Designing a minibinder against TsaE

The target is TsaE, a tRNA threonylcarbamoyladenosine biosynthesis protein from the Terrabacteria group.

Target sequence: MSTATQRERRFVSPDPAATTALGAALGAVACPADIVCLWGDLGAGKTHLAKAFGAALGVRETITSPSFILMAEYRGRMPLFHIDLYRLVDATDALAGGLIDDRQVEGVTLVEWPERLGSALPAARLDVIIDGSGDDPRTLTLRSIGEGALRYLKVVP

Starting binder sequence: SRRVERYGSLRIVYELEKVGEYFVDSVKIIDEEGRERRKLLLFKGADEEEVKELAREFAEEILQ

In silico complex, binder last:
């Protein structure tokens, strides 16, 4: 009886352009039903990476994360579901369970502040953990959980 | 609670959507063919004018 495969790669991004390049590479290999969780403090670059990811899917619209948006749906070569849980306070498991449902099997889902999902955090996913702030370099730890996410690690420089 | 704004050939629909056990404000942009081109789910307390401005910006992007 096997458990889900878990692998990890680390990438040091010296500047925003390098983070953009990684985001684009990840978006280029996205498949339907993929869940990509973006971890990191405010200002770590989660939305910046999400923009690059969406651009690589062919999303023409500007991807933004104003504080009042919980989720936005975009269309590229597949649907992109961008979820930002920063302000989620009282409706954890019930709300989070409804945000990730059967409709999202047709596209890829990016989740900012995935710790707010609680028990609704998908078991099969890619975690992108971004450490760093300000003008400093970022260290991005990419962790695949489940076989569907392993392909993302192959595009990490 | 459902409101509809016409924006050129598009409709911007403001309504409540059930997410799990909660009702959440949503904004949908629907084209002439009835296709949903964009959907936003909003946190409670979102400023109405900021939401309308953003929705109209999205509608403009779609019409181009």
């Amino acid at each position: 009886m096997s458990t889900a495969t878990q692998r990890e790669r680390r990438f040091v991004s010296p500047d925003p352009a390098a983070t953009t390049a990684l985001g684009a590479a990840l978006g280029a290999v996205a498949c339907p039903a993929d869940i990509v969780c973006l971890w990191g403090d405010l200002g770590a670059g989660k939305t910046h990476l999400a923009k690059a990811f969406g651009a690589a899917l062919g999303v023409r619209e500007t991807i933004t994360s104003p504080s009042f948006i919980l989720m936005a749906e975009y269309r590229g070569r597949m649907p992109l579901f961008h979820i930002d849980l920063y302000r989620l306070v009282d409706a954890t498991d019930a709300l989070a369970g409804g945000l990730i449902d059967d409709r999202q099997v047709e596209g890829v889902t990016l989740v900012e502040w995935p710790e707010r999902l609680g028990s609704a955090l998908p078991a099969a996913r890619l975690d992108v953990i971004i450490d760093g702030s300000g003008d400093d370099p970022r260290t991005l730890t990419l962790r695949s959980i489940g076989e569907g996410a392993l392909r993302y690690l192959k595009v990490v420089p | 609670s459902r409101r509809v704004e016409r924006y050129g050939s598009l409709r911007i629909v403001y309504e409540l959507e059930k997410v799990g056990e909660y009702f959440v404000d949503s904004v949908k942009i629907i084209d002439e063919e009835g296709r949903e081109r964009r959907k936003l789910l909003l946190f409670k307390g979102a400023d109405e004018e900021e939401v309308k401005e953003l929705a109209r910006e999205f509608a403009e992007e779609i019409l181009q």

All structures and mutation effects described here come from computation, and none has been measured in an experiment.

The first step is L42P/L54I. L42, on the binder's fourth strand, grazes target F68, I69 and L70, while L54, on the binder's helix, rests against target F68 and I69. The pair is predicted to diminish binding, so the starting design remains the baseline. P42 contacts target F68, I54 keeps only I69, and the binder shifts on the target. Proline lacks a backbone NH and may distort the strand, though the helix mutation could share the blame.

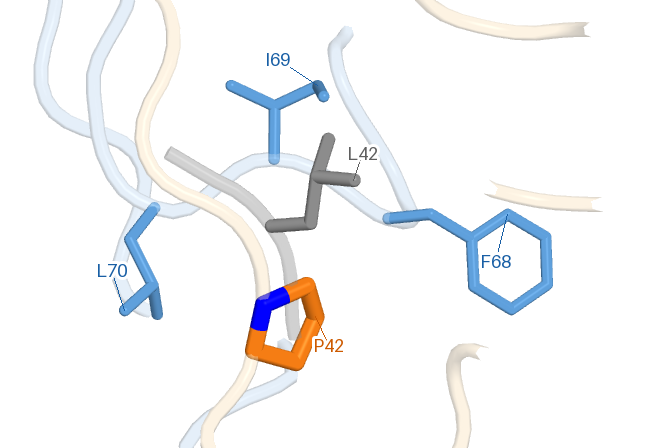
L42P beside target F68, I69 and L70, with the old side chain in gray, the new one in orange and target residues in blue. These views use one predicted model apiece and draw its polar contacts as dashes; the description keeps to bonds found in a majority of the models.

Next comes R37Q, at a fourth-strand arginine with no consistent target contact. This mutation is predicted to boost binding and joins the baseline. Q37 only brushes target R75, so new contacts explain little. Removing a positive charge near that arginine may help in this version of the binder.

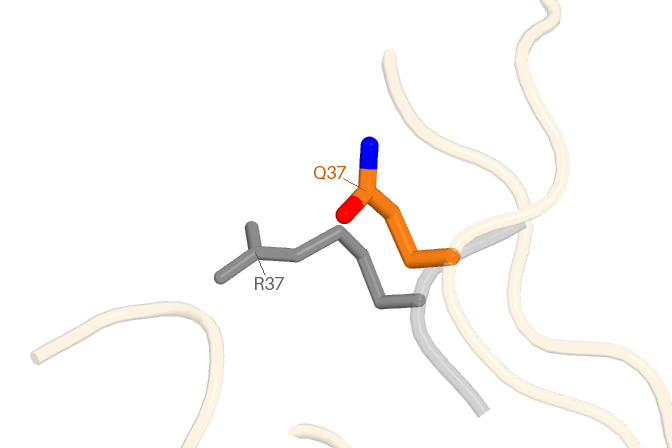
R37Q, with no target residue near enough to be drawn.

Q37V/R38V changes that position again, along with its neighbor. Binder Q37 lightly touches target R75, while R38 forms a salt bridge with target E61, leans on Y74 and sits near the like charge of R75. The result is a large predicted boost to binding, and both valines are carried forward. V37 makes only glancing contacts, and V38 lies against target E61. The binder's helix also engages: F58 and I62 meet target E61, and the binder's own E61 hydrogen bonds to the backbone of target T62. Valine suits a strand, and losing the long arginine may ease repulsion and let the helix settle closer, but neither mutation is tested alone.

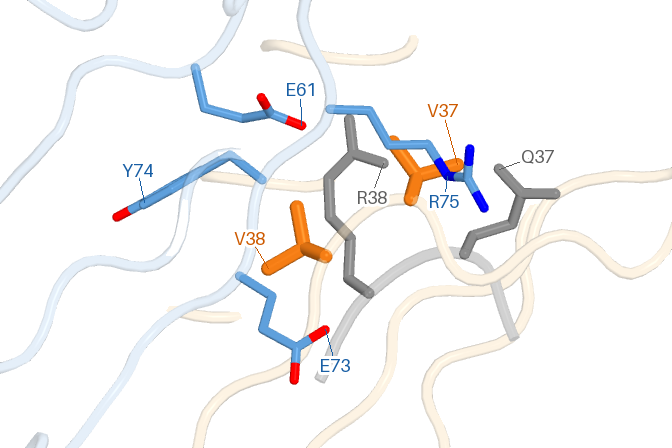
Q37V/R38V with target E61, E73, Y74 and R75.

In R35N/L42Y, the binder's loop residue R35 starts out skimming target R75, and L42 skims target F68, I69 and L70. Together the mutations are predicted to diminish binding sharply, and they are dropped. The complex cannot be modelled reliably, which leaves no new contacts to inspect. Tyrosine may be too bulky for position 42, although the loop change could also matter.

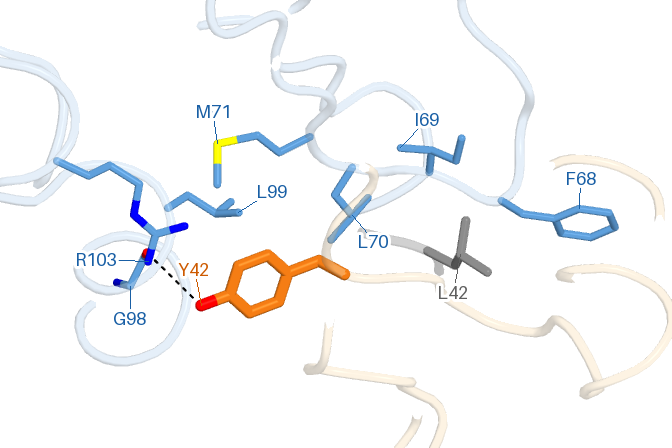
L42Y with target residues including F68, I69, L70 and M71.

K39Y replaces a fourth-strand lysine that makes both a backbone hydrogen bond and a salt bridge with target E73, while lying near the positive target R103. Binding is predicted to diminish, so the lysine stays. Y39 keeps the backbone bond and contacts target M71 and E73, but the salt bridge is gone and binder V19 loses target L99. The charge pair seems to be worth more than the added aromatic surface.

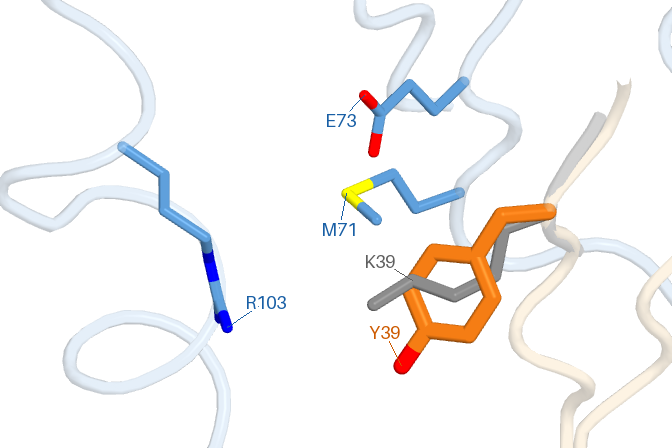
K39Y with target M71, E73 and R103.

The following step, L42M/V51E, alters two binder residues around target F68: L42 touches it lightly, and V51 presses against it from the helix. This combination is predicted to diminish binding and is set aside. M42 makes fuller contact with target F68 and I69, but E51 finds no stable partner, and binder K39 loses its salt bridge. A plausible cause is that glutamate is a poor substitute for a nonpolar group beside a phenyl ring, though methionine's effect cannot be separated.

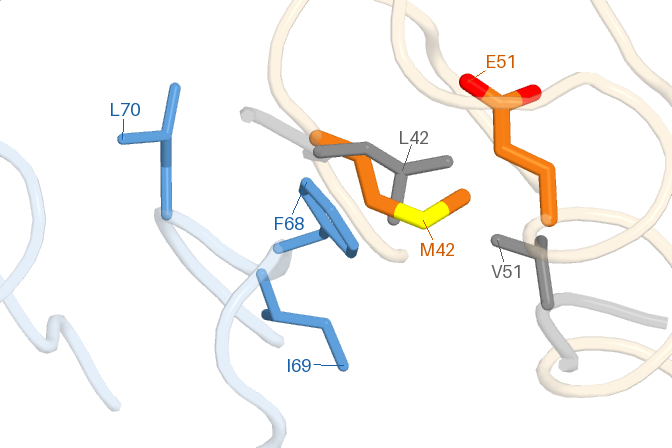
L42M/V51E with target F68, I69 and L70.

V37L/V38P revisits the binder's paired valines. V37 grazes target E61, E73, Y74 and R75, and V38 sits against target E61. The mutations are predicted to diminish binding greatly, and the baseline is unchanged. No dependable bound structure emerges. Proline is the likelier culprit, since it could bend the strand just before binder K39 pairs with the target backbone.

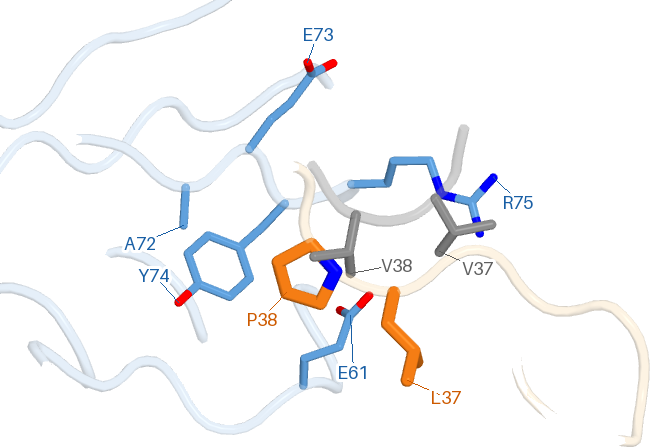
V37L/V38P with target E61, A72, E73, Y74 and R75.

L40E/F58L changes the binder's strand residue L40, which covers target I69 and A72, and its helix residue F58, which meets target E61 and Y74. Predicted binding is much diminished, so neither mutation is kept. The binder's placement becomes too uncertain to read contacts from. Burying a charge against isoleucine and alanine would be costly, and a smaller residue at 58 may remove useful packing as well.

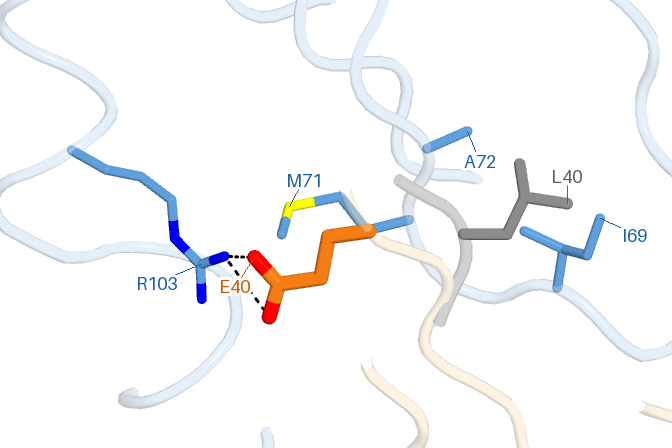
L40E with target I69, M71, A72 and R103.

Two binder loop residues change in E36N/F43Q. The backbone of E36 hydrogen bonds to target R75. F43 pairs its backbone with target F68 and nestles among F68, I69, L70, R87 and L88. The step is predicted to leave binding about the same, and the baseline stands. N36 brushes target E73 and R75, while Q43 retains the backbone bond and contacts with target F68, L70 and R87. The backbone at 43 may therefore matter more than the ring, unless the two mutations offset each other.

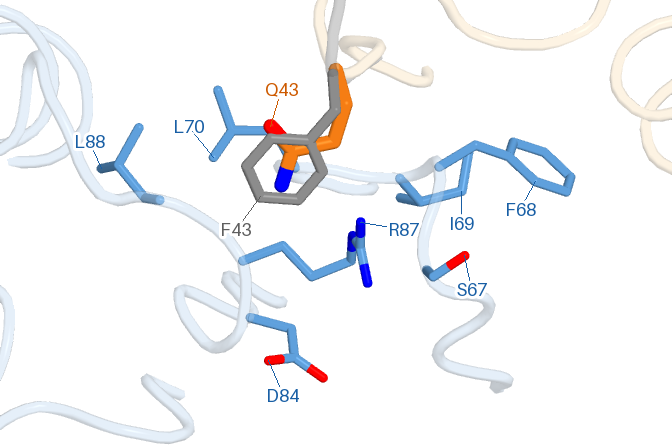
F43Q with target residues including F68, I69, L70, R87 and L88.

V37F puts an aromatic ring where the binder's valine lightly touches target E61, E73, Y74 and R75. It is predicted to diminish binding strongly and is discarded. F37 touches the same residues just as lightly, while farther away binder V19 loses target L99 and binder Y22 loses a hydrogen bond to target T92. The local contacts do not explain so large an effect, though the distant losses suggest a change in how the binder sits.

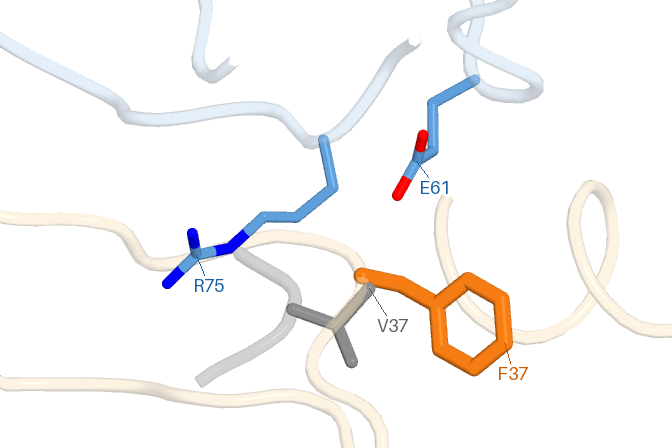
V37F with target E61 and R75.

K39Y/F58L combines two mutations seen earlier, at the binder lysine that pairs with target E73 and the phenylalanine that lies against target E61 and Y74. Binding is predicted to diminish steeply, and the baseline keeps both old residues. There is no trustworthy model of this complex. Because K39Y alone does less harm, F58L appears to add to the damage, perhaps by loosening the helix's hold on the target.

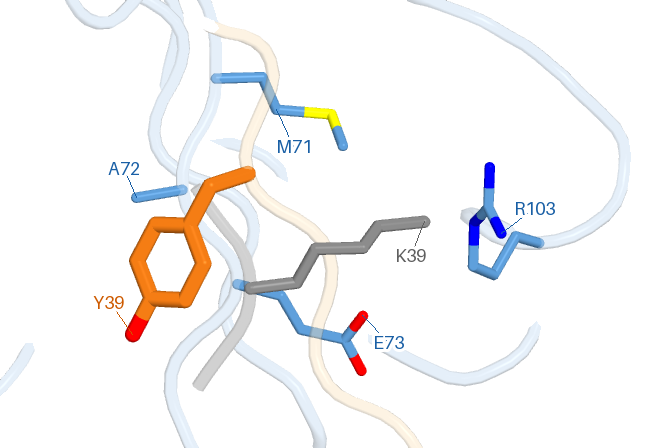
K39Y with target M71, A72, E73 and R103.

A46V enlarges a binder loop alanine that sits against target F68. The prediction is diminished binding, so alanine remains. V46 still contacts target F68, but binder V51 no longer does, and binder F58 loses target E61. Despite some contacts gained elsewhere, the branched side chain may nudge the helix out of its preferred position.

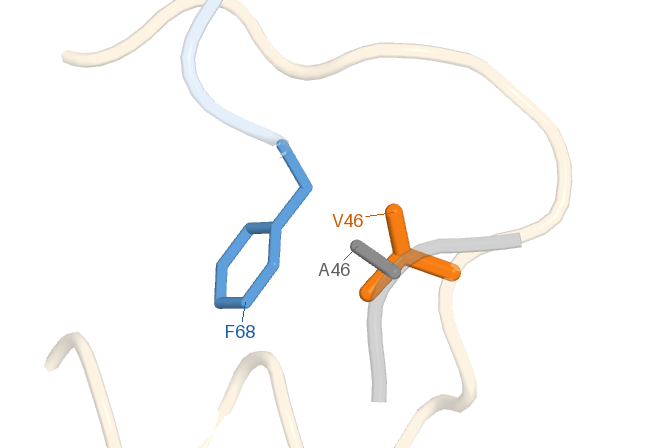
A46V with target F68.

In Y22W/V38M, the binder's third-strand Y22 starts with a hydrogen bond to target T92 and contacts with A94 and L95, while V38 touches target E61. Predicted binding is essentially unchanged, and the pair is not adopted. W22 keeps target A94 and L95 but gives up the hydrogen bond, M38 reaches target Y74 as well as E61, and binder K39 loses its salt bridge. Added packing may roughly balance the lost polar interactions.

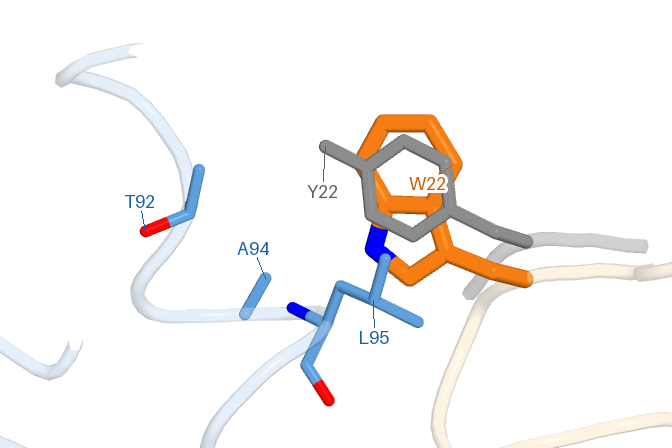
Y22W with target T92, A94 and L95.

A46F returns to the binder alanine beside target F68. This mutation is predicted to diminish binding severely and is left behind. The binder has no reliable placement on the target. Taken with A46V, the result suggests a tight space in which larger side chains cost progressively more.

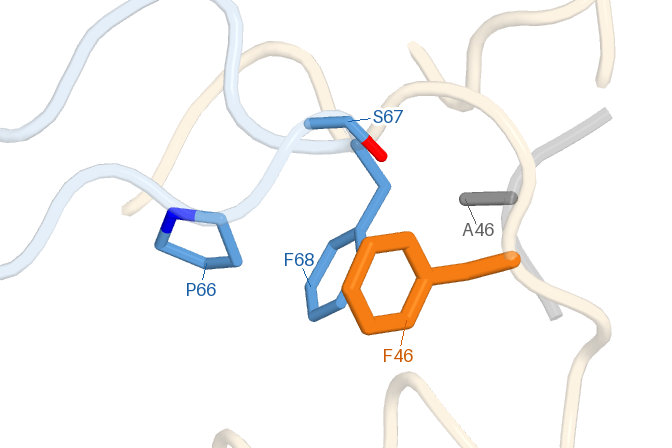
A46F laid onto the baseline's pose, with target P66, S67 and F68.

V37Q/E57K restores glutamine at binder position 37, where valine grazes target E61, E73, Y74 and R75, and reverses the charge of a helix residue with no consistent target contact. The pair is predicted to boost binding and becomes the baseline. Q37 adds a light touch on target R60, K57 brushes target T62, and binder L54 gains target T64. Glutamine may suit this charged edge, and lysine may complement target E61, although no salt bridge to it appears. Either mutation could be responsible.

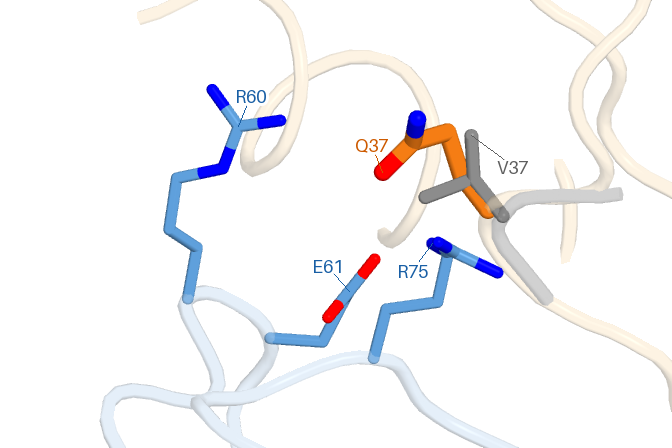
V37Q with target R60, E61 and R75.

Q37R puts the original arginine back in place of the binder glutamine that skims target R60, E61, E73, Y74 and R75. It is predicted to make little difference to binding, so Q37 stays. R37 lies near the like charge of target R60 and the helix loses contact with target T64, but binder E17 gains a salt bridge with target R103. These changes may cancel, and glutamine's earlier advantage over arginine seems to depend on the surrounding sequence.

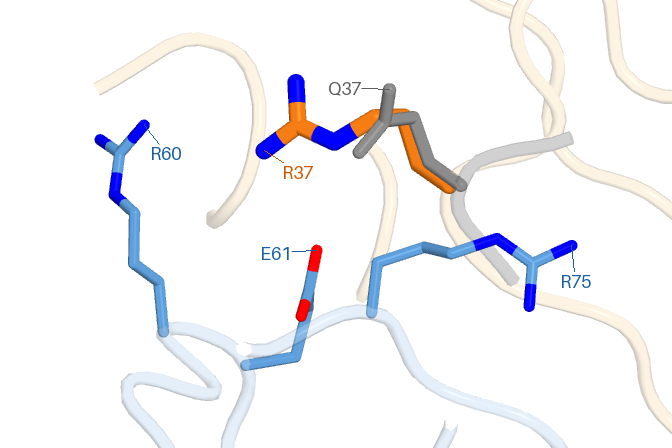
Q37R with target R60, E61 and R75.

The best design overall carries R37Q/R38V/E57K, which together are predicted to boost binding greatly over the start, with a confidently modelled interface.

Final binder sequence: SRRVERYGSLRIVYELEKVGEYFVDSVKIIDEEGREQVKLLLFKGADEEEVKELARKFAEEILQ

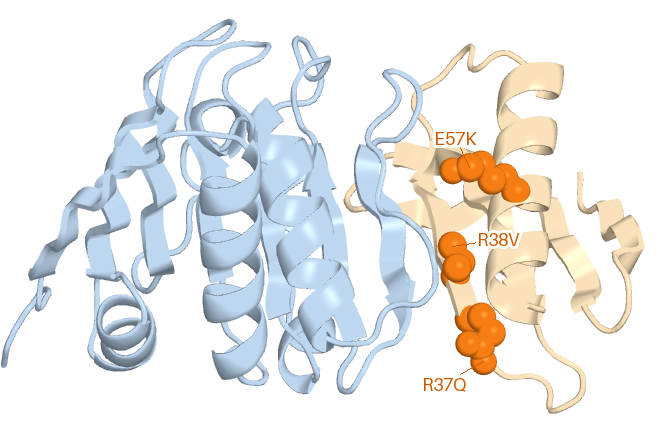
The final complex, with the target in pale blue, the binder in pale orange and the side chains that differ from the start as orange spheres.

For this target, the predictions favor a binder that pairs backbone to backbone, with K39, L41 and F43 hydrogen bonding along the target from F68 to E73. Lysine at 39 adds a salt bridge to target E73, and leucine at 40 covers target I69 and A72. Position 43 appears to accept glutamine as well as phenylalanine. Around target F68, the preferred binder residues are nonpolar and modest in size: alanine at 46, valine at 51 and leucines at 42 and 54. Binder V19 and Y22 supply further hydrophobic surface against the target helix around L95.

Near target E61, the favored arrangement is an uncharged residue such as valine at binder position 38, phenylalanine at 58, and glutamine at 37 together with lysine at 57. The predictions argue most directly against extra bulk at 46, phenylalanine at 37 and tyrosine at 39. On the less certain evidence of paired mutations, they also discourage proline in the pairing strand, tyrosine at 42, and negative charge at the nonpolar positions 40 and 51.